User: The target is the SprT-like protein from Lactobacillales, and the binder is an 85-residue minibinder.

Target sequence: MTEQELQRYVEKVSLCYFGRPFLHTALFNRRLKTTGGRYHLKDHHLDFNPDMLTQHGEAVFLGIVKHELCHYHLHLTGQGHRHRDPAFKALLAKTGGLRYAPTTEKQAKLQYQCQDCGTMFHRQKRINTQKYVCGKCRGPLVNIGIDEKSQAQK

Starting binder: QKYPSFGGMSEDEFMRKMMEQFIEYLSIAEERGLSPEEALEEFRKYFEAVMEHHMGEENEEYDFDTSDEFMEFVERMLDYVRRRQ

The two are predicted to dock like this:
């Protein structure tokens, strides 16, 4: 999907699901890693993580576009547009948008390996290997880096 | 010197984009069984809400001049609906 195709797609989603025009700019942003998309308050543009479309397909990407359009339309009309606001929650549910972005391969999980038994452990947060040991054999753990799948993402 | 910024968008650009997407929305609305007049009313209400928010945030003594421009734009959309027949 090109950025011109993205612009038309977001405009179509806005008309089809919100009955309202999307009047500003939609862009892809390859620097987004965990975030599916963002709404920018000052100039009202949207940007999206292209991996949401390529790794999770159009149904998931549609849910992310709906999420950002909830921010956009509520903010432009002076309504509560933050995730905790009742107007946001209601519009998100009504349109079928996603609250949370799914995981991408750019989110590398930290890998730890027991030096004694070789057991592998995956964690999203760094652990203090000076304090914590292998749960199976009580051997020392070592951080062996990021999952090889992140290397294959180019 | 006159109109509020729409996130850096000029009033002419805003109105042009509104008209372009209104024309597209007429096709979507027809597929859903909405009349062109119902589609116009939805767009009119949205435009009014956006203008009220922008003007209310910047100046409580808001001048009625924007209402005249609003009505002119609504008449352009209505003219398009009539010519489509």

Where does the binder sit?

Reply: On a site formed by the target's helical Glu11, Leu15 and Cys16, its loop from Gly19 to His24, and a patch around its His73 and Thr77. Binder helix 1 runs along the first two parts, while helix 2 reaches across to the third. All structures and outcomes here are computed, not measured.

User: Call the best design so far the parent sequence. What does the binder mutation Gly8Ile do?

Reply: The modelled interface deteriorates sharply. Gly8 has no lasting target contact, and the variant cannot be placed reliably. Glycine may permit a loop shape that branched isoleucine resists.

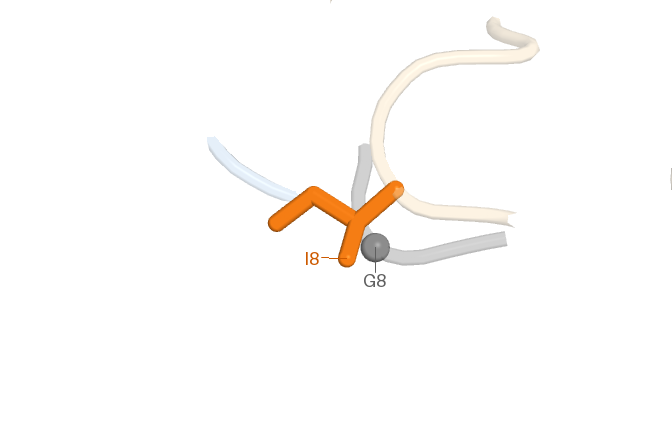
Gly8Ile overlaid on the parent's pose, with the old residue gray and the new orange; target residues, blue in close-ups, are too distant to appear. Dashes in these pictures mark polar contacts in a single prediction; only those that persist from model to model count as bonds in the text.

User: What about Phe22Met + Arg32Glu + His53Arg?

Reply: This variant is predicted to bind far more weakly. In the parent sequence, Arg32 hydrogen-bonds to the backbone of target Cys16, His53 rests against target Thr77 and Gly78, and Phe22 makes no regular contact. Disturbing both ends of the interface could be responsible, but the new arrangement is uncertain.

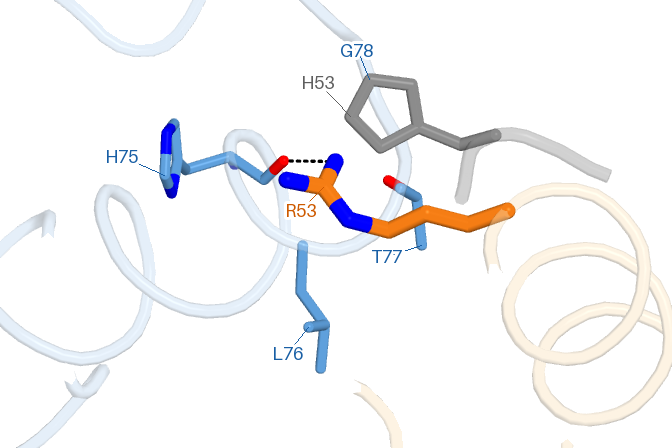
His53Arg beside target His75, Leu76, Thr77 and Gly78.

User: And Arg32Gln + Glu52Arg?

Reply: The modelled interface improves, and this becomes the parent sequence. Gln32 gives up arginine's packing against target Cys16 but keeps the backbone hydrogen bond, so that bond seems to need no charge. Position 52 stays off the target. The contacts do not reveal which mutation helps.

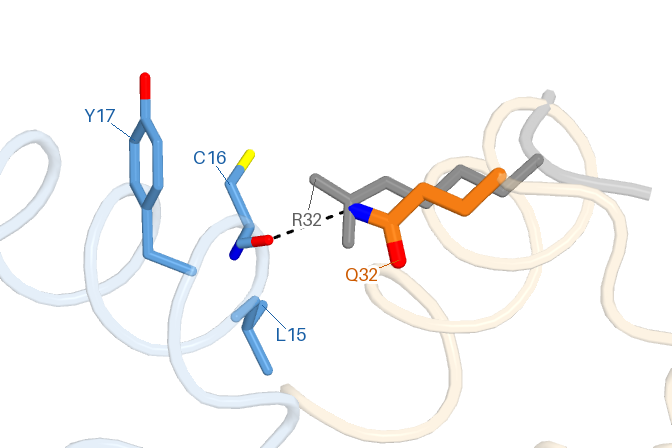
Arg32Gln beside target Leu15, Cys16 and Tyr17.

User: How does Met18Phe + Phe43Ala + Glu58Met fare?

Reply: Predicted binding is much weaker. Met18 touches target Pro21 and Leu23, whereas Phe18 reaches only the proline. Ala43 loses the ring's contacts with target Leu15 and Pro21, and binder Gln21 also leaves that leucine. Position 58 stays out of contact. Poorer coverage of this nonpolar patch is the likely cause.

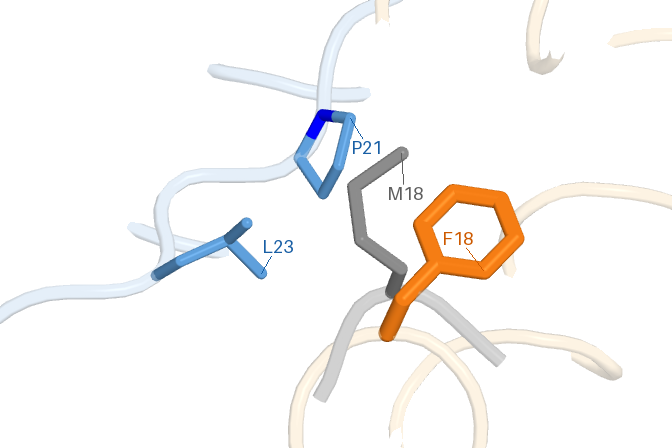
Met18Phe with target Pro21 and Leu23.

User: What happens with Met18Pro + Tyr25Phe + Val50Thr?

Reply: The modelled interface deteriorates badly, leaving no dependable placement. Proline may distort helix 1 where Met18 meets the target loop. Tyr25, lying against target Leu15 and Gly19, loses its hydroxyl, while Val50, grazing target Leu76 and Thr77, turns polar. Any of these could contribute.

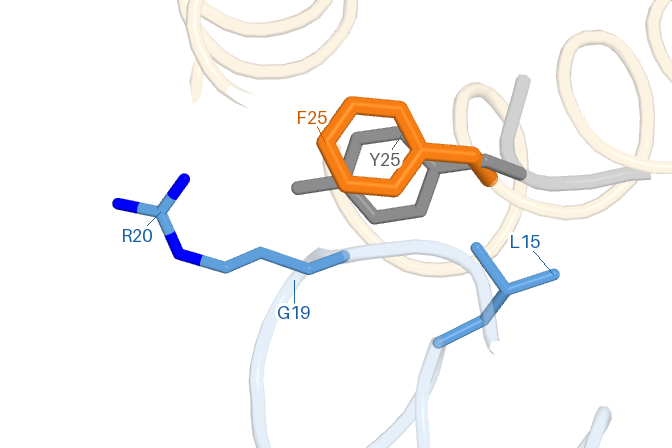
Tyr25Phe near target Leu15, Gly19 and Arg20.

User: And Tyr25Leu + His53Gln?

Reply: Far weaker binding is predicted. The pair removes the ring lying on target Leu15 and Gly19 and the ring covering target Leu76 to Gly78. Those flat surfaces may fit better than their replacements, though the variant's contacts cannot be trusted.

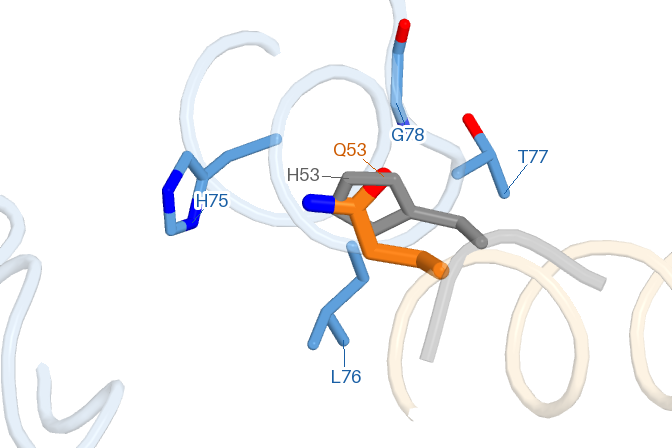
His53Gln with target His75 to Gly78.

User: What does Ala49Glu + Val50Trp do?

Reply: It makes the modelled interface much worse, with no clear docking position. In the parent sequence, Ala49 sits against target Thr77, and Val50 skims target Leu76 and Thr77. There may be too little room for a charged side chain and a bulky ring.

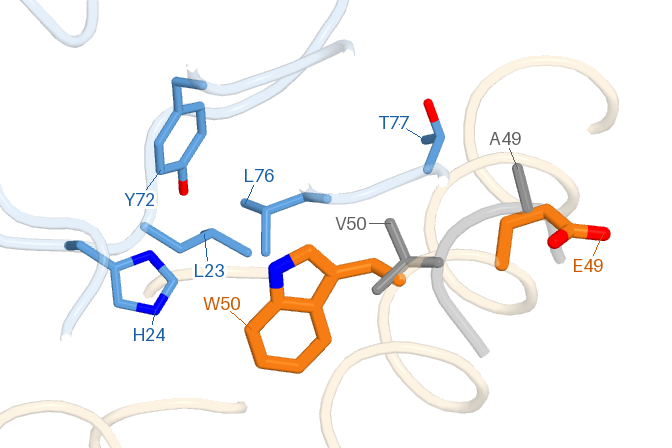
Ala49Glu and Val50Trp among target Leu23, His24, Tyr72, Leu76 and Thr77.

User: How about Phe14Leu?

Reply: It is predicted to bind more tightly and is carried forward. Leu14 only brushes target Leu23, where phenylalanine packed, but binder Phe6 now packs against target His24, and binder Val50 against target Leu76. The smaller side chain may let the surrounding surface settle closer.

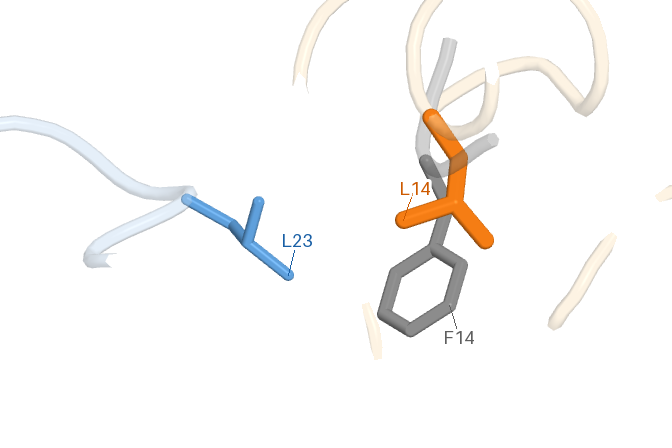
Phe14Leu beside target Leu23.

User: And Phe6Thr + Gln32Leu + His53Leu?

Reply: The modelled interface deteriorates steeply, and the binder's position becomes uncertain. Phe6 had covered target Leu23 and His24, while Gln32 and His53 hydrogen-bonded to the target backbone at Cys16 and His75, respectively. Leucine side chains cannot make those bonds, which may explain part of the loss.

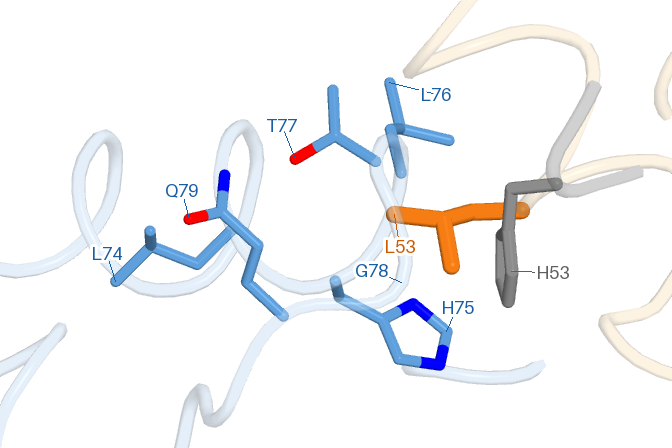
His53Leu overlaid on the parent's pose, with target Leu74 to Gln79.

User: What comes of Pro4Lys + Glu24Arg + Phe64Pro?

Reply: Predicted binding tightens, so all three enter the parent sequence. Glu24 lay against target Leu15; Arg24 forms a salt bridge with target Glu11 and a hydrogen bond to the backbone of target Arg8. These plausibly outweigh that arginine's nearby positive charge and binder Gln21's lost bond to the backbone of target Phe22. Positions 4 and 64 make no lasting contact, but indirect effects remain possible.

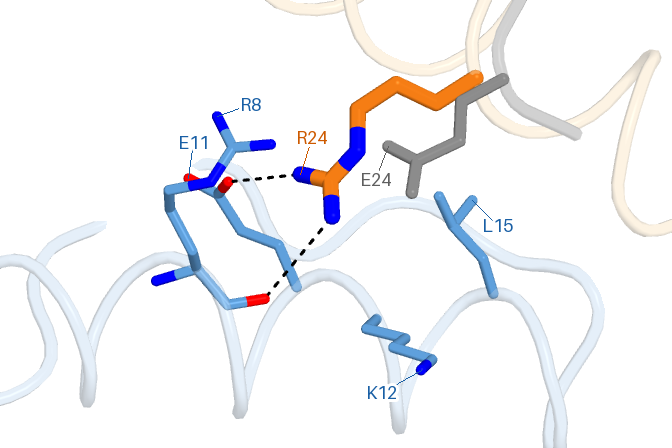
Glu24Arg with target Arg8, Glu11, Lys12 and Leu15.

User: What about Asp12Glu + Arg24Lys + Phe43Ala?

Reply: This is predicted to bind much more weakly, and no reliable complex emerges. Asp12 is off the interface, and Lys24 keeps the charge but may not reach target Glu11 as arginine does. Phe43Ala again strips a ring from target Leu15 and Pro21, making it a suspect, though it is not isolated.

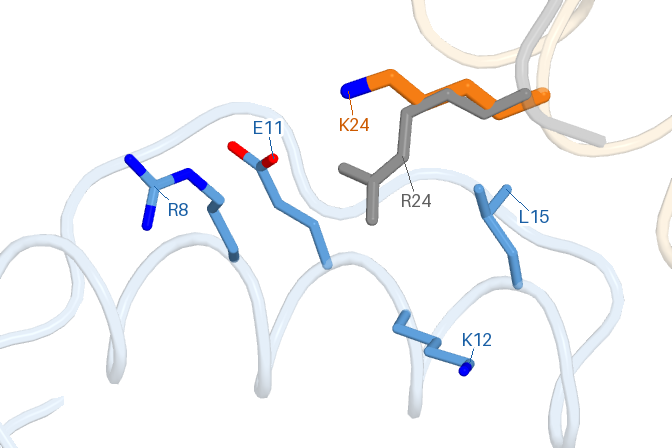
Arg24Lys with target Arg8, Glu11, Lys12 and Leu15.

User: And Ile28Val?

Reply: The modelled interface is essentially unchanged, so the parent sequence keeps Ile28. Both side chains contact target Leu15 and Cys16, suggesting that isoleucine's extra carbon adds little.

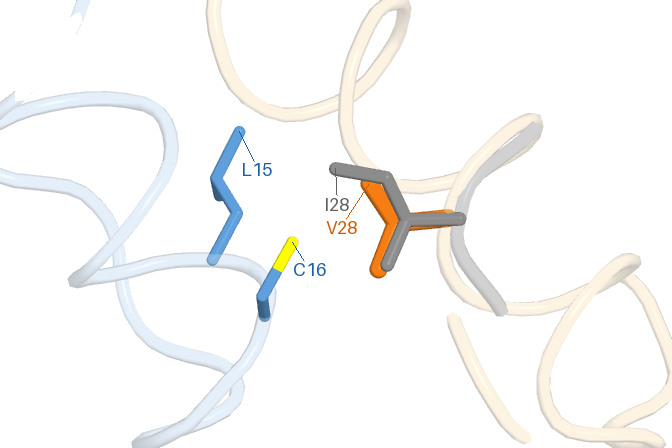
Ile28Val beside target Leu15 and Cys16.

User: How does Glu42Gln + Phe47Ala + Ser67Asp fare?

Reply: The modelled interface improves, giving a new parent sequence. Glu42 only grazes target Gly19, whereas Gln42 hydrogen-bonds to its backbone, perhaps because an amide can donate a bond that a carboxylate cannot. Positions 47 and 67 remain out of contact. Packing also shifts: binder Leu14 gains target Leu23 as binder Met9 loses it, and binder Met18 leaves target Pro21. No single mutation can take the credit.

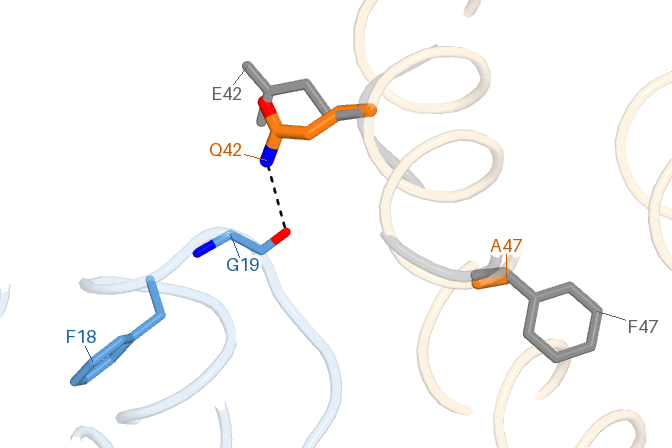
Glu42Gln and Phe47Ala with target Phe18 and Gly19.

User: What does Lys2Asn do?

Reply: Predicted binding stays about level, and the mutation is not kept. Neither side chain engages the target from this loop position.

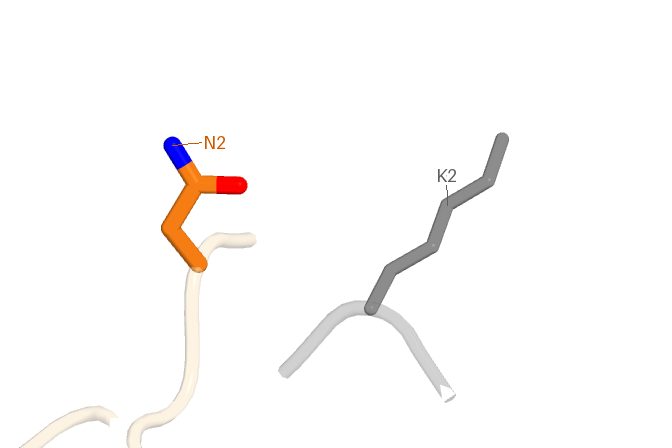
Lys2Asn, with the parent overlaid on the variant's pose and no target residue near enough to draw.

User: And Arg24Met + Ile28Leu?

Reply: The modelled interface deteriorates. Met24 loses the salt bridge to target Glu11 and scarcely reaches target Leu15. Leu28 preserves the contacts with target Leu15 and Cys16, so position 24 is the likelier cause.

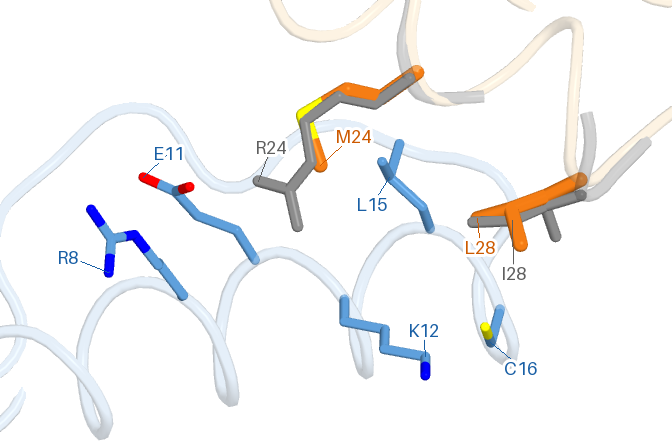
Arg24Met and Ile28Leu with target Arg8, Glu11, Lys12, Leu15 and Cys16.

User: What happens with Ser27Asp + Glu30Lys + Arg44Lys?

Reply: The modelled interface holds about steady, and the parent sequence stays. None of these positions has a persistent target contact before or after, which may be why the charge changes are tolerated.

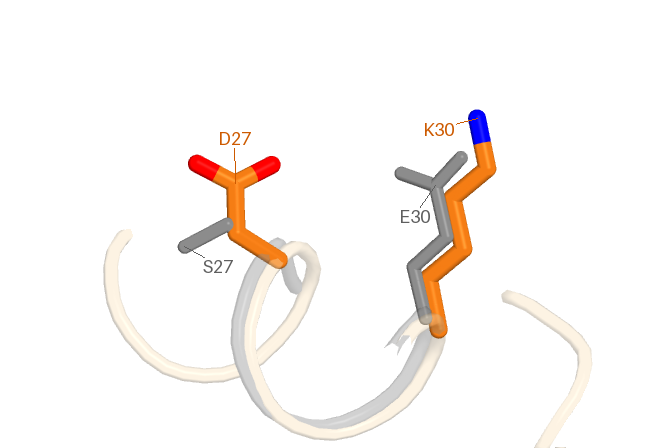
Ser27Asp and Glu30Lys, with no target residue near enough to draw.

User: How about Met9Gln + Arg24Met + Gln32Gly?

Reply: The variant is predicted to bind more weakly. Gln9 trades packing against target His24 for hydrogen bonds to that residue and the backbone of target Leu23. However, Met24, though still against target Leu15, loses the salt bridge, and Gly32 loses the bond to target Cys16. Those losses appear to outweigh any gain.

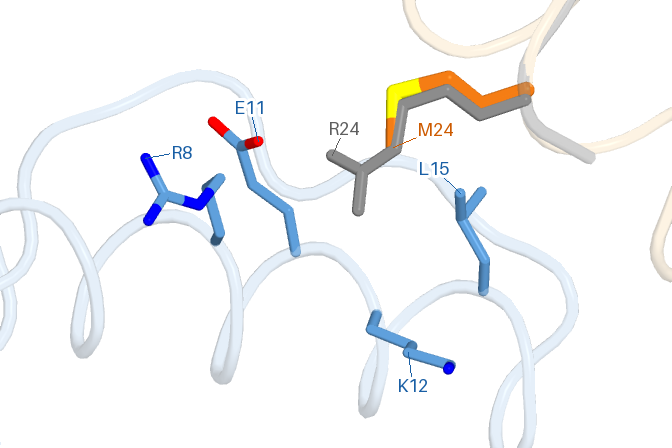
Arg24Met near target Arg8, Glu11, Lys12 and Leu15.

User: And Val50Tyr?

Reply: The modelled interface deteriorates greatly. Tyr50 packs against target Leu76, which valine only skims, but binder Lys17, Gln21 and Gln42 lose their contacts with target Leu23, Glu11 and Gly19, respectively. The large ring may lever the binder out of position, consistent with the variant containing Trp50.

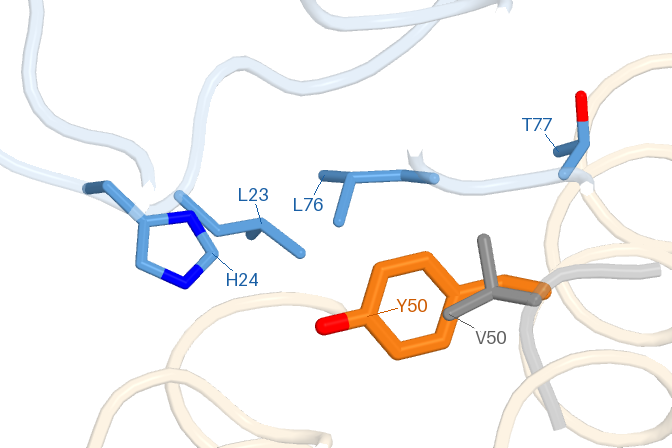
Val50Tyr among target Leu23, His24, Leu76 and Thr77.

User: Which design is best overall?

Reply: The one carrying Pro4Lys + Phe14Leu + Glu24Arg + Arg32Gln + Glu42Gln + Phe47Ala + Glu52Arg + Phe64Pro + Ser67Asp. Its interface is modelled with confidence and is far better than the starting one.

Its sequence: QKYKSFGGMSEDELMRKMMEQFIRYLSIAEEQGLSPEEALEQFRKYAEAVMRHHMGEENEEYDPDTDDEFMEFVERMLDYVRRRQ

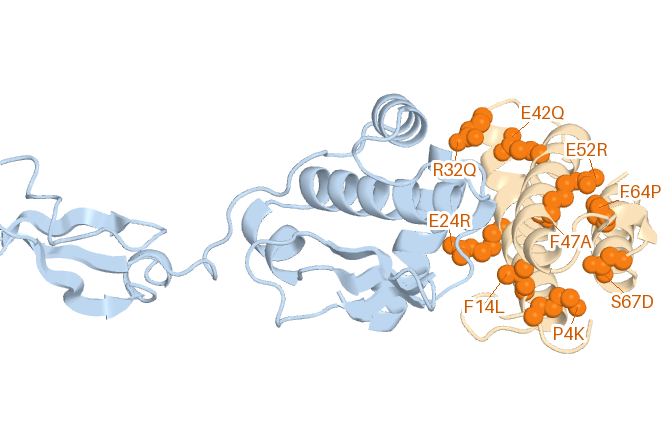
The whole final complex, with the target pale blue, the binder pale orange and side chains that differ from the start as orange spheres.

User: So what does this target want from a binder?

Reply: The predictions favor nonpolar cover for target Leu15, Pro21 and Leu23, supplied by binder Leu14, Met18, Tyr25, Ile28, Phe43 and Tyr46. Bigger is not always better: leucine beats phenylalanine at 14, the only gain traced to one mutation, and valine serves about as well as isoleucine at 28.

Around that core, they favor designs with arginine at binder position 24 facing target Glu11, glutamines at 32 and 42 bonding to the target backbone, and histidine at 53 against target Leu76 to Gly78. All of these preferences are inferred from combined mutations.

They also favor keeping binder Gly8 and small residues at 49 and 50. The changes to avoid appear to be an aromatic ring at 50, proline within helix 1, methionine at 24, and removal of the rings at 25, 43 or 53.